# Designing a minibinder against the thioesterase PaaI

The binder covered a stretch of β-sheet and adjoining loops on hydroxyphenylacetyl-CoA thioesterase PaaI from Actinomycetota. Nonpolar side chains and threonines formed the middle of this surface, with charged residues toward the edges. The 79-residue minibinder lay across it with two helices.

Target sequence: MYETDAAIHHLGIEILSVEEGLATVAMTVTNNMVNGHSVCHGGLVFTLADTAMAYASNSFGSMALAAGASIEFLRPAYSGQRIVATAMSPHVGRRTAYWDVTVTNPEGDTVAIFRGRTKVIDG

Starting binder: MTLAQAQKQYVTDHSAIAKRLRKTRAEWEEAKENGASKDEIIRLYNKYMAVKRELKSLRKSYAKRYEKLIEKELEEAAQ

A model of the two together, with the target as the first chain:
């Protein structure tokens, strides 16, 4: 279980569901998240995806930390849009797990594809 | 089928199994705490483990499909 995370509260990130190896989180893009083209800053999209991975990886009762990640930005997210990140894993090892996180917009289109790796630290 | 559609279907399937996983685990743990018979504890453990295997199978069945859909999305974005 995570302590209160000031970043997720500041960004308005909502935890929609957490299950063993699966987490869904969301945020609404606000005017203070966009660049000069009214597009959500990529770093904030990354933060949403990373949050999904953090909750999914810690859903097994052990502490897990991010060990690496990459992201591909496929479509912009605009102010007013609710974007959803879903983290799932094709393989959860004893100490290392790999995560696919997809960020989608309200139309169901892919905004970003995030791929991450976590490491269990309490073993 | 799109990546987003596959994800939505996976979340639905996963949530149904996860609900049963939590229920069967709770039943097994409660039986242990309440001192149920040896046979009853074994029966509940086996029930719980069967659901756990279903979840592992679900992850494997989606893994290859998900990878192909990701590749498709990335190829389309590169055009």
């Amino acid at each position: 279980m995570y302590e209160t995370d000031a970043a997720i509260h500041h960004l308005g990130i909502e935890i929609l569901s957490v299950e063993e190896g699966l987490a869904t989180v969301a945020m609404t893009v606000t005017n203070n998240m966009v660049n000069g083209h009214s597009v959500c800053h990529g770093g904030l999209v990354f933060t949403l995806a990373d949050t999904a991975m953090a909750y999914a990886s810690n859903s097994f009762g052990s502490m897990a930390l991010a060990a690496g990640a990459s992201i591909e930005f496929l479509r912009p997210a605009y102010s007013g849009q609710r974007i959803v990140a879903t983290a799932m894993s094709p393989h959860v090892g004893r100490r290392t797990a790999y995560w696919d996180v997809t960020v989608t917009n309200p139309e169901g289109d892919t905004v970003a594809i995030f791929r991450g790796r976590t490491k269990v630290i309490d073993g | 089928m799109t990546l987003a559609q596959a994800q939505k279907q996976y979340v639905t399937d996963h949530s149904a199994i996860a609900k049963r996983l939590r229920k069967t685990r709770a039943e097994w743990e409660e039986a242990k705490e309440n001192g149920a018979s040896k046979d009853e504890i074994i029966r509940l453990y086996n029930k719980y483990m069967a659901v756990k295997r279903e979840l592992k199978s679900l992850r494997k069945s989606y893994a290859k499909r998900y990878e192909k859909l990701i590749e498709k999305e990335l190829e389309e974005a590169a055009q």

All structures and effects on binding described here were computed, and none was measured. Each variant was built on and compared with the reference, the best design up to that point. Mutations always refer to the binder.

## Q7H/A63I

Gln7, in helix 1, lay against the target's Met88 and hydrogen-bonded to Thr86 and Thr102. Ala63, in helix 2, touched the target's Pro90. Modeling suggested that, upon Q7H/A63I, the binder lost much of its affinity. It could not be placed reliably, so crowding at either site remained only a guess.

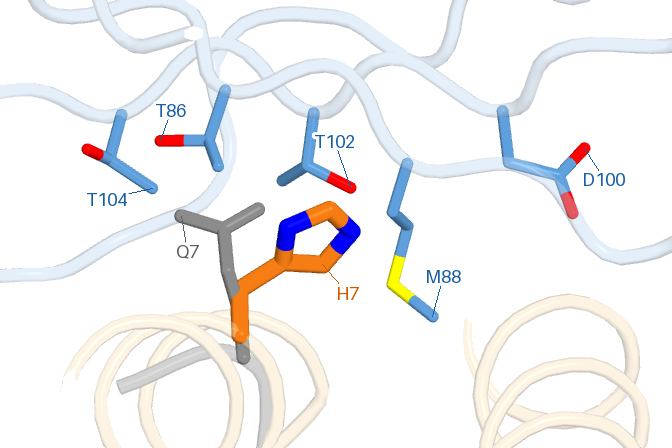
Q7H near the target's Thr86, Met88 and Thr102, with the old side chain gray, the new one orange and target residues blue. The close-ups each come from a single predicted structure, whose polar contacts are dashed; only those that persist from model to model count as bonds in the text.

## H14L/S15H

His14 and Ser15, in helix 1, both hydrogen-bonded to the target's Glu19. His14 also touched Leu22 and bonded to the Glu20 backbone. The binder was changed by H14L/S15H, and predicted binding was impaired. His15 still bonded to Glu19, but Leu14 kept only Leu22. Leucine's inability to form side-chain hydrogen bonds may have contributed.

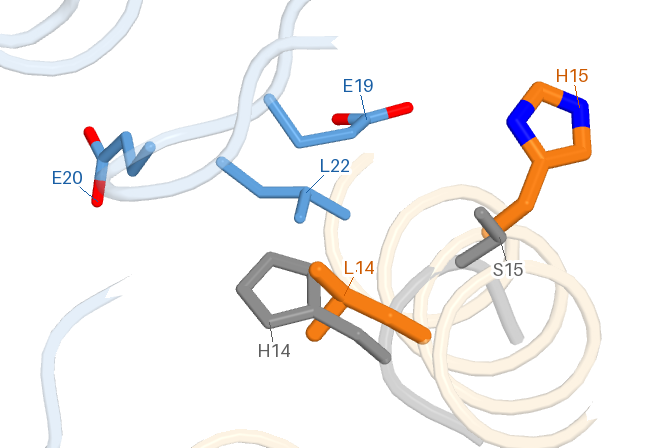
H14L/S15H beside the target's Glu19, Glu20 and Leu22.

## H14Q

Here His14 alone, which spanned the target's Glu19, Glu20 and Leu22, became glutamine. The variant was predicted to be affinity-lowering. Gln14 kept the backbone bond and the Leu22 contact but left Glu19, as did the binder's Ser15. A flexible amide perhaps filled this site less well than a flat ring.

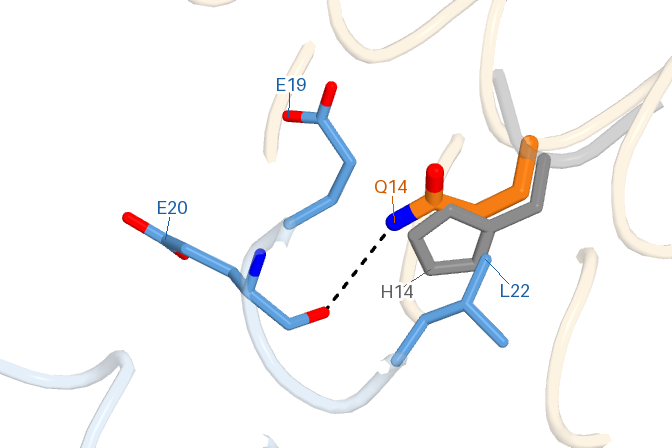
H14Q beside the target's Glu19, Glu20 and Leu22.

## A18R

Ala18, in helix 1, rested against the target's Glu19. According to the prediction, A18R made the binder worse at holding the target. No dependable complex emerged. Although arginine complements glutamate in charge, it may have been too large for this spot.

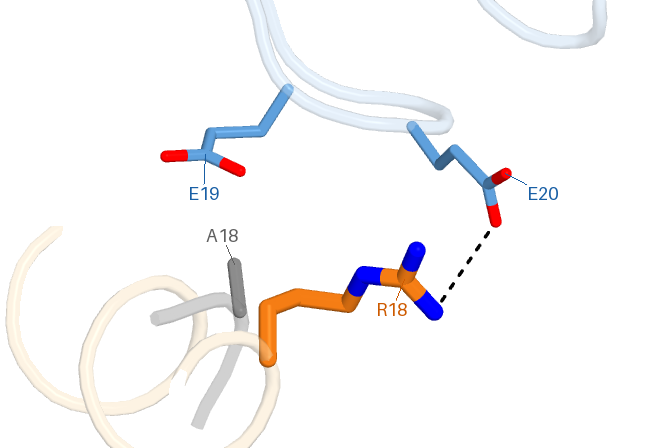
A18R near the target's Glu19 and Glu20.

## S15Q

Glutamine replaced Ser15, a hydrogen-bond partner of the target's Glu19. The computed outcome was no real change in binding, and the reference stood. Gln15 only grazed the target's Ser17, Glu19 and Leu22. The binder's His14 also lost its Glu19 bond, while its Arg22 formed a salt bridge there, possibly compensating.

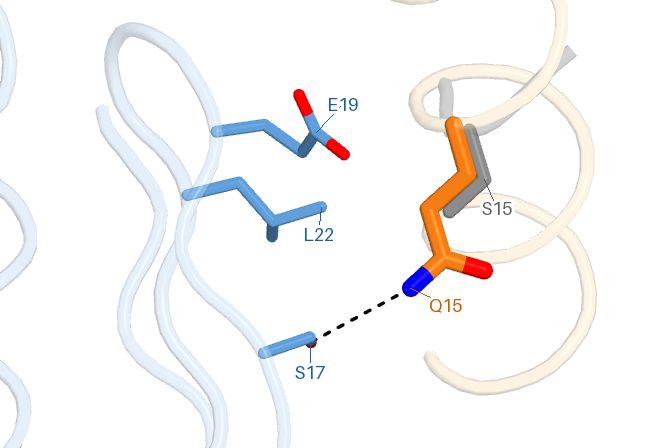
S15Q near the target's Ser17, Glu19 and Leu22.

## S15T/Y66F

Ser15 bonded to the target's Glu19, while Tyr66, in helix 2, lay over Met88 and Asp100 and bonded to Thr102. Modeling suggested that the binder retained its affinity with S15T/Y66F, which was not adopted. Thr15 made only faint contact, and Phe66 kept just Met88. Both hydroxyl bonds seemed dispensable, though new contacts, including binder Ile70 with target Asp100, may have offset their loss.

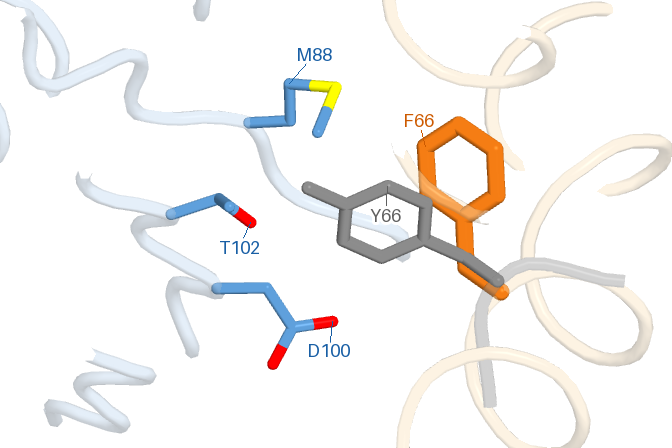
Y66F near the target's Met88, Asp100 and Thr102.

## R59S

Arg59 reached from helix 2 to hydrogen-bond with the backbone of the target's Glu20. Shortening it to serine impaired predicted binding. Ser59 touched the target's Pro90 instead, and the binder's His14 and Ser15 lost their Glu19 bonds. Arginine's reach probably helped seat this edge of the interface.

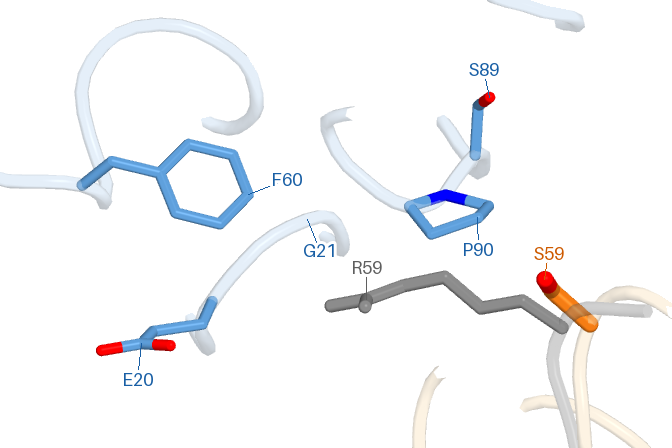
R59S near the target's Glu20, Gly21, Ser89 and Pro90.

## V11W

Val11, in helix 1, sat against the target's Leu22. Variant V11W was predicted to be strongly affinity-lowering. No trustworthy binding arrangement was found, plausibly because the bulky indole could not fit where valine had met the sheet.

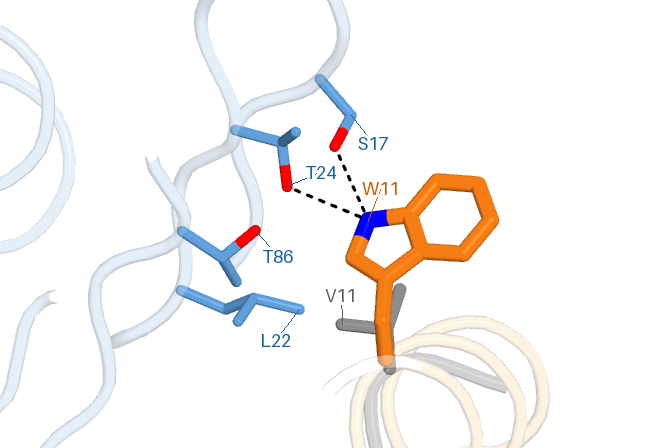
V11W near the target's Ser17, Leu22, Thr24 and Thr86.

## S15N

Asparagine took the place of Ser15 and its bond to the target's Glu19. According to the prediction, the binder was no better or worse at holding the target, so the reference stayed. Asn15 merely brushed the target's Glu19 and Leu22. Position 15 appeared tolerant of several polar side chains.

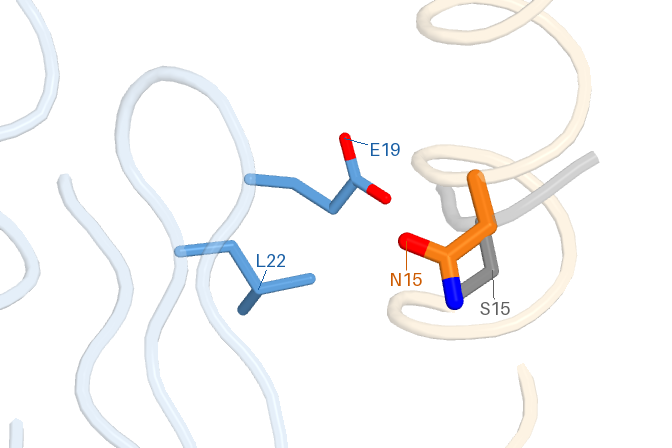
S15N beside the target's Glu19 and Leu22.

## Y10K

Tyr10, in helix 1, covered the target's Leu22 and Met88. The computed outcome of Y10K was a loss of binding. Lys10 reached only Met88, and the binder's His14 and Ser15 released Glu19. A narrow, charged side chain presumably covered this hydrophobic patch less well than a ring.

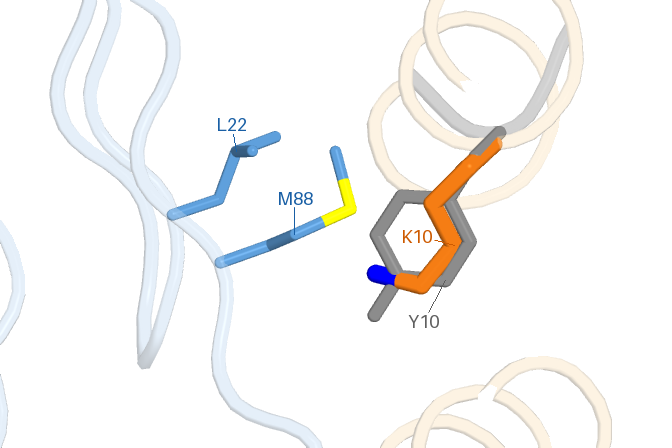
Y10K beside the target's Leu22 and Met88.

## R25L

Arg25, in helix 1, only skimmed the target's Glu20. Modeling suggested that affinity was retained upon R25L, which was not carried forward. Leu25 made no lasting contact with the target, suggesting that this peripheral position contributed little.

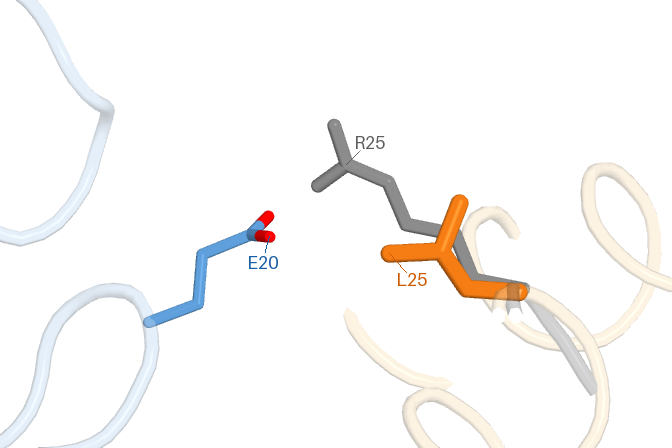
R25L near the target's Glu20.

## H14Y/Y62F

His14 contacted the target's Glu19, Glu20 and Leu22, whereas Tyr62, in helix 2, had no consistent partner. The binder was changed by H14Y/Y62F, and predicted binding was enhanced. This variant became the reference.

Tyr14 kept the Glu20 backbone bond and the Leu22 contact, while Phe62 met the target's Met88. Keeping a ring at 14 and adding nonpolar contact at 62 could both have helped, but neither mutation was tested alone.

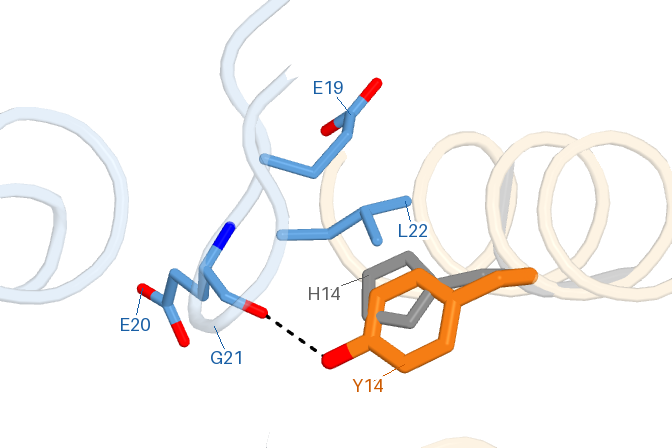
H14Y beside the target's Glu19, Glu20, Gly21 and Leu22.

## Q7L

In the new reference, Gln7 touched the target's Thr86 and bonded to Thr102. Variant Q7L was predicted to be affinity-enhancing and became the reference. Leu7 nestled against Thr102, and the binder's Tyr10 regained a contact with target Leu22 that H14Y/Y62F had lost. Threonine carries a methyl group as well as a hydroxyl, which may explain why leucine suited this site.

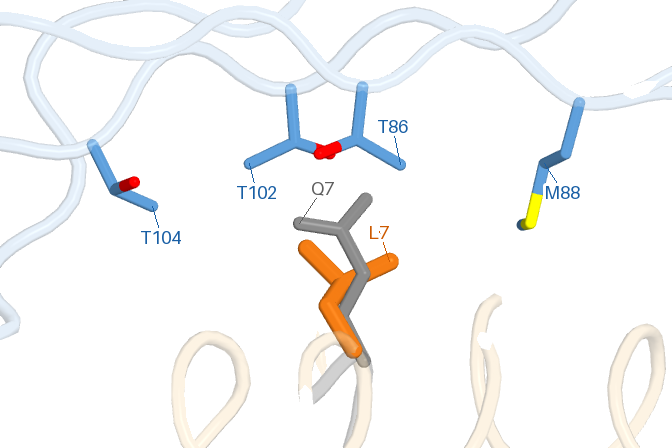
Q7L near the target's Thr86, Met88, Thr102 and Thr104.

## V11F/R59N

Val11 now touched the target's Leu22 and Thr24, and Arg59 lay against Pro90. According to the prediction, V11F/R59N made the binder far worse at holding the target. Its placement was uncertain. Either mutation could have been responsible, since enlarging Val11 and shortening Arg59 had each fared poorly before.

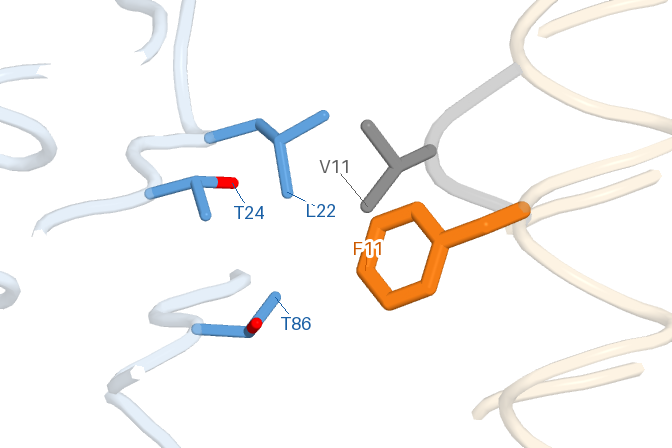
V11F near the target's Leu22, Thr24 and Thr86.

## A50V

Ala50, in helix 2, had no regular contact with the target. The computed outcome of A50V was no real change in binding, and the reference was kept. Val50 likewise stayed clear, as expected for a position away from the interface.

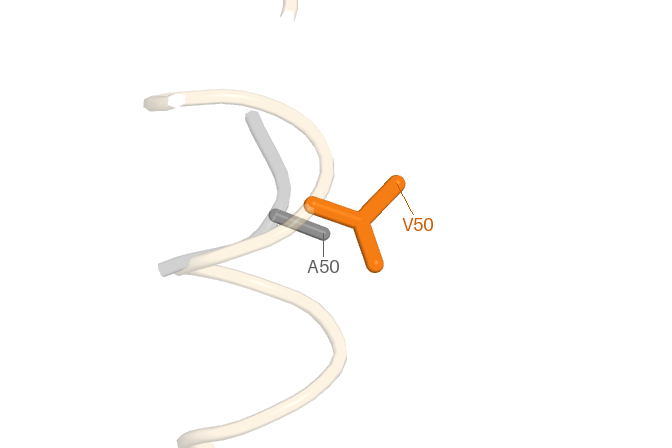
A50V, with no target residue close enough to be drawn.

## R59Y/E73D

Arg59 touched the target's Pro90. Glu73, late in helix 2, formed a salt bridge with the target's Arg75 and a hydrogen bond with Thr110. Modeling suggested a large loss of affinity upon R59Y/E73D.

Asp73 kept both interactions, and Tyr59 bonded to the backbone of target Ser89 and Pro90. However, the binder's Tyr10, Tyr14 and Ala63 lost contacts with Leu22, Glu19 and Pro90, respectively. The new interactions may have come at the price of a poorer overall fit.

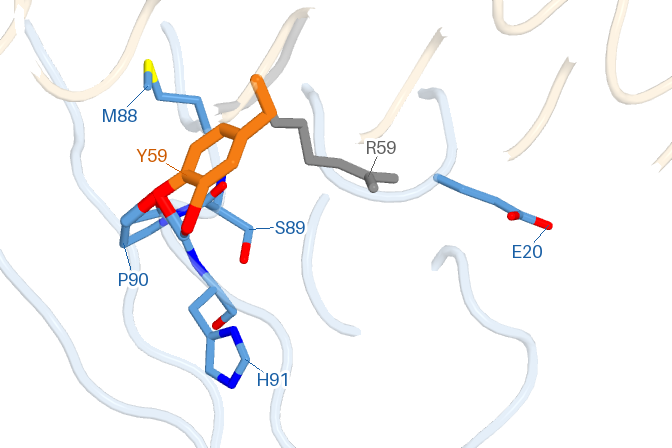
R59Y near the target's Met88, Ser89, Pro90 and His91.

## L7F/E73D

Leu7 rested on the target's Thr102, and Glu73 engaged Arg75 and Thr110. The binder was changed by L7F/E73D, and predicted binding was severely impaired. Phe7 spread across the target's Thr86, Met88 and Thr102, and Asp73 kept both partners, although binder Leu74 left target Glu72. These contacts did not explain so large a drop. E73D, shared with the previous variant, was a suspect but was never isolated.

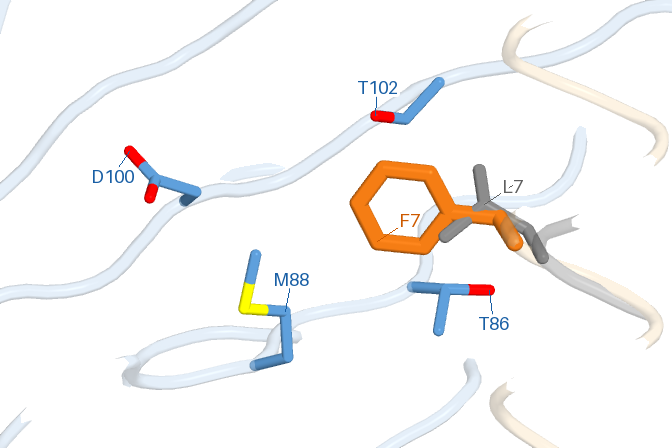
L7F near the target's Thr86, Met88, Asp100 and Thr102.

## L74R/E76K

Near the end of helix 2, the binder's Leu74 touched the target's Glu72 and Ile113, while Glu76 grazed Arg75. Variant L74R/E76K was predicted to be affinity-enhancing and became the reference.

Arg74 formed a salt bridge with Glu72, a plausible source of the gain, though the mutations were not separated. Arg74 and Lys76 also lay near the target's Arg115 and Arg75, respectively, and these positive neighbors were apparently tolerated.

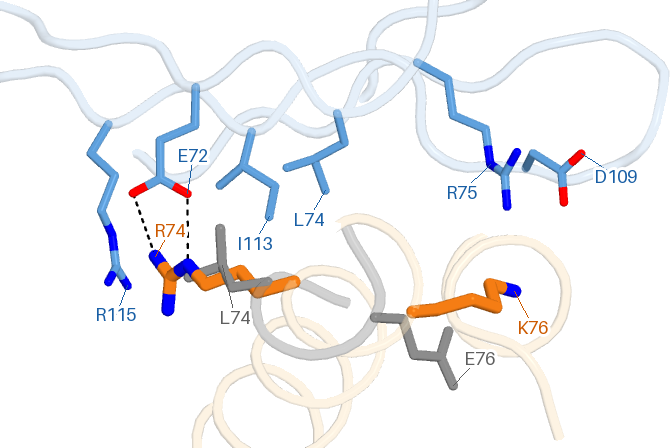
L74R/E76K near the target's Glu72, Arg75, Ile113 and Arg115.

## E73Y/R74E

Glu73 touched and hydrogen-bonded to the target's Thr110, while Arg74 paired with Glu72. According to the prediction, E73Y/R74E made the binder much worse at holding the target. Tyr73 lay against the target's Leu74, Thr110 and Ile113 without the hydrogen bond, and Glu74 hardly reached Ile113 and Arg115. Losing the salt bridge and placing an acid near Glu72 may have hurt, but the tyrosine could also have contributed.

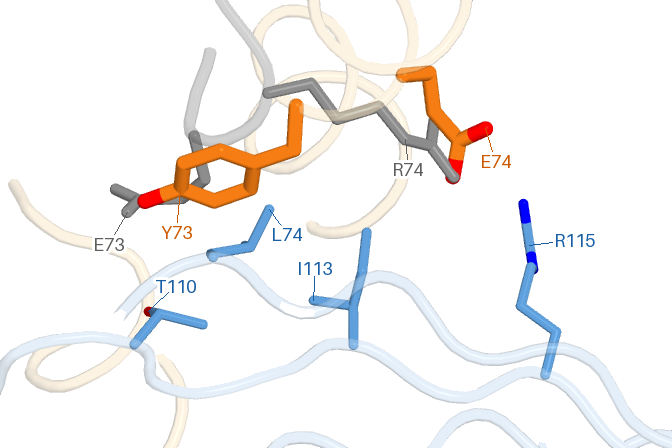
E73Y/R74E near the target's Leu74, Thr110, Ile113 and Arg115, with the old binder laid onto the new pose.

## The best design

The best design carried Q7L/H14Y/Y62F/L74R/E76K. It was predicted to bind far better than the starting binder, with a confidently modeled interface.

Final binder: MTLAQALKQYVTDYSAIAKRLRKTRAEWEEAKENGASKDEIIRLYNKYMAVKRELKSLRKSFAKRYEKLIEKEREKAAQ

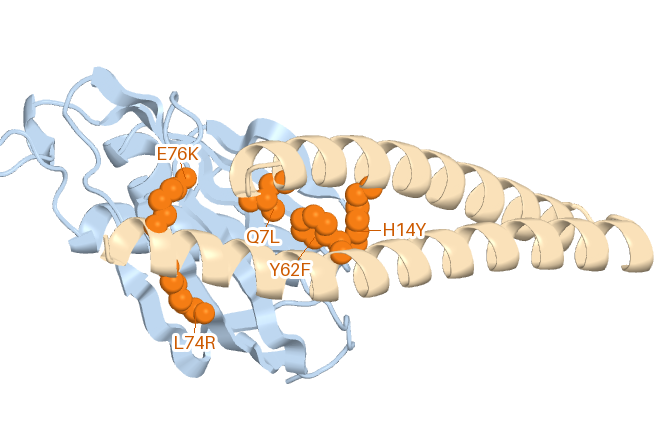
The whole final complex, with the target pale blue, the binder pale orange and side chains that differ from the start as orange spheres.

## What this target wants from a binder

The predictions favored nonpolar cover over the target's Leu22, Met88 and Thr102. The binder supplied it with leucine at 7, compact valine at 11 and aromatic rings at 10, 62 and 66. At 14, they favored a ring able to hydrogen-bond to the target's Glu20 backbone.

Around the edges, the favored design paired binder Arg22 with target Glu19, Glu67 with Arg115 and Arg74 with Glu72. It kept arginine at 59, glutamate at 73 beside the target's Thr110, and small alanines at 18 and 63. Binder positions 15, 25 and 50 tolerated change.

The predictions argued against bulk at 11 or 18, lysine at 10, glutamine at 14 and serine at 59. Rings at 7, replacements for Glu73 and an acid at 74 also fared poorly, though only in double mutants. Extra contacts alone did not guarantee better predicted binding.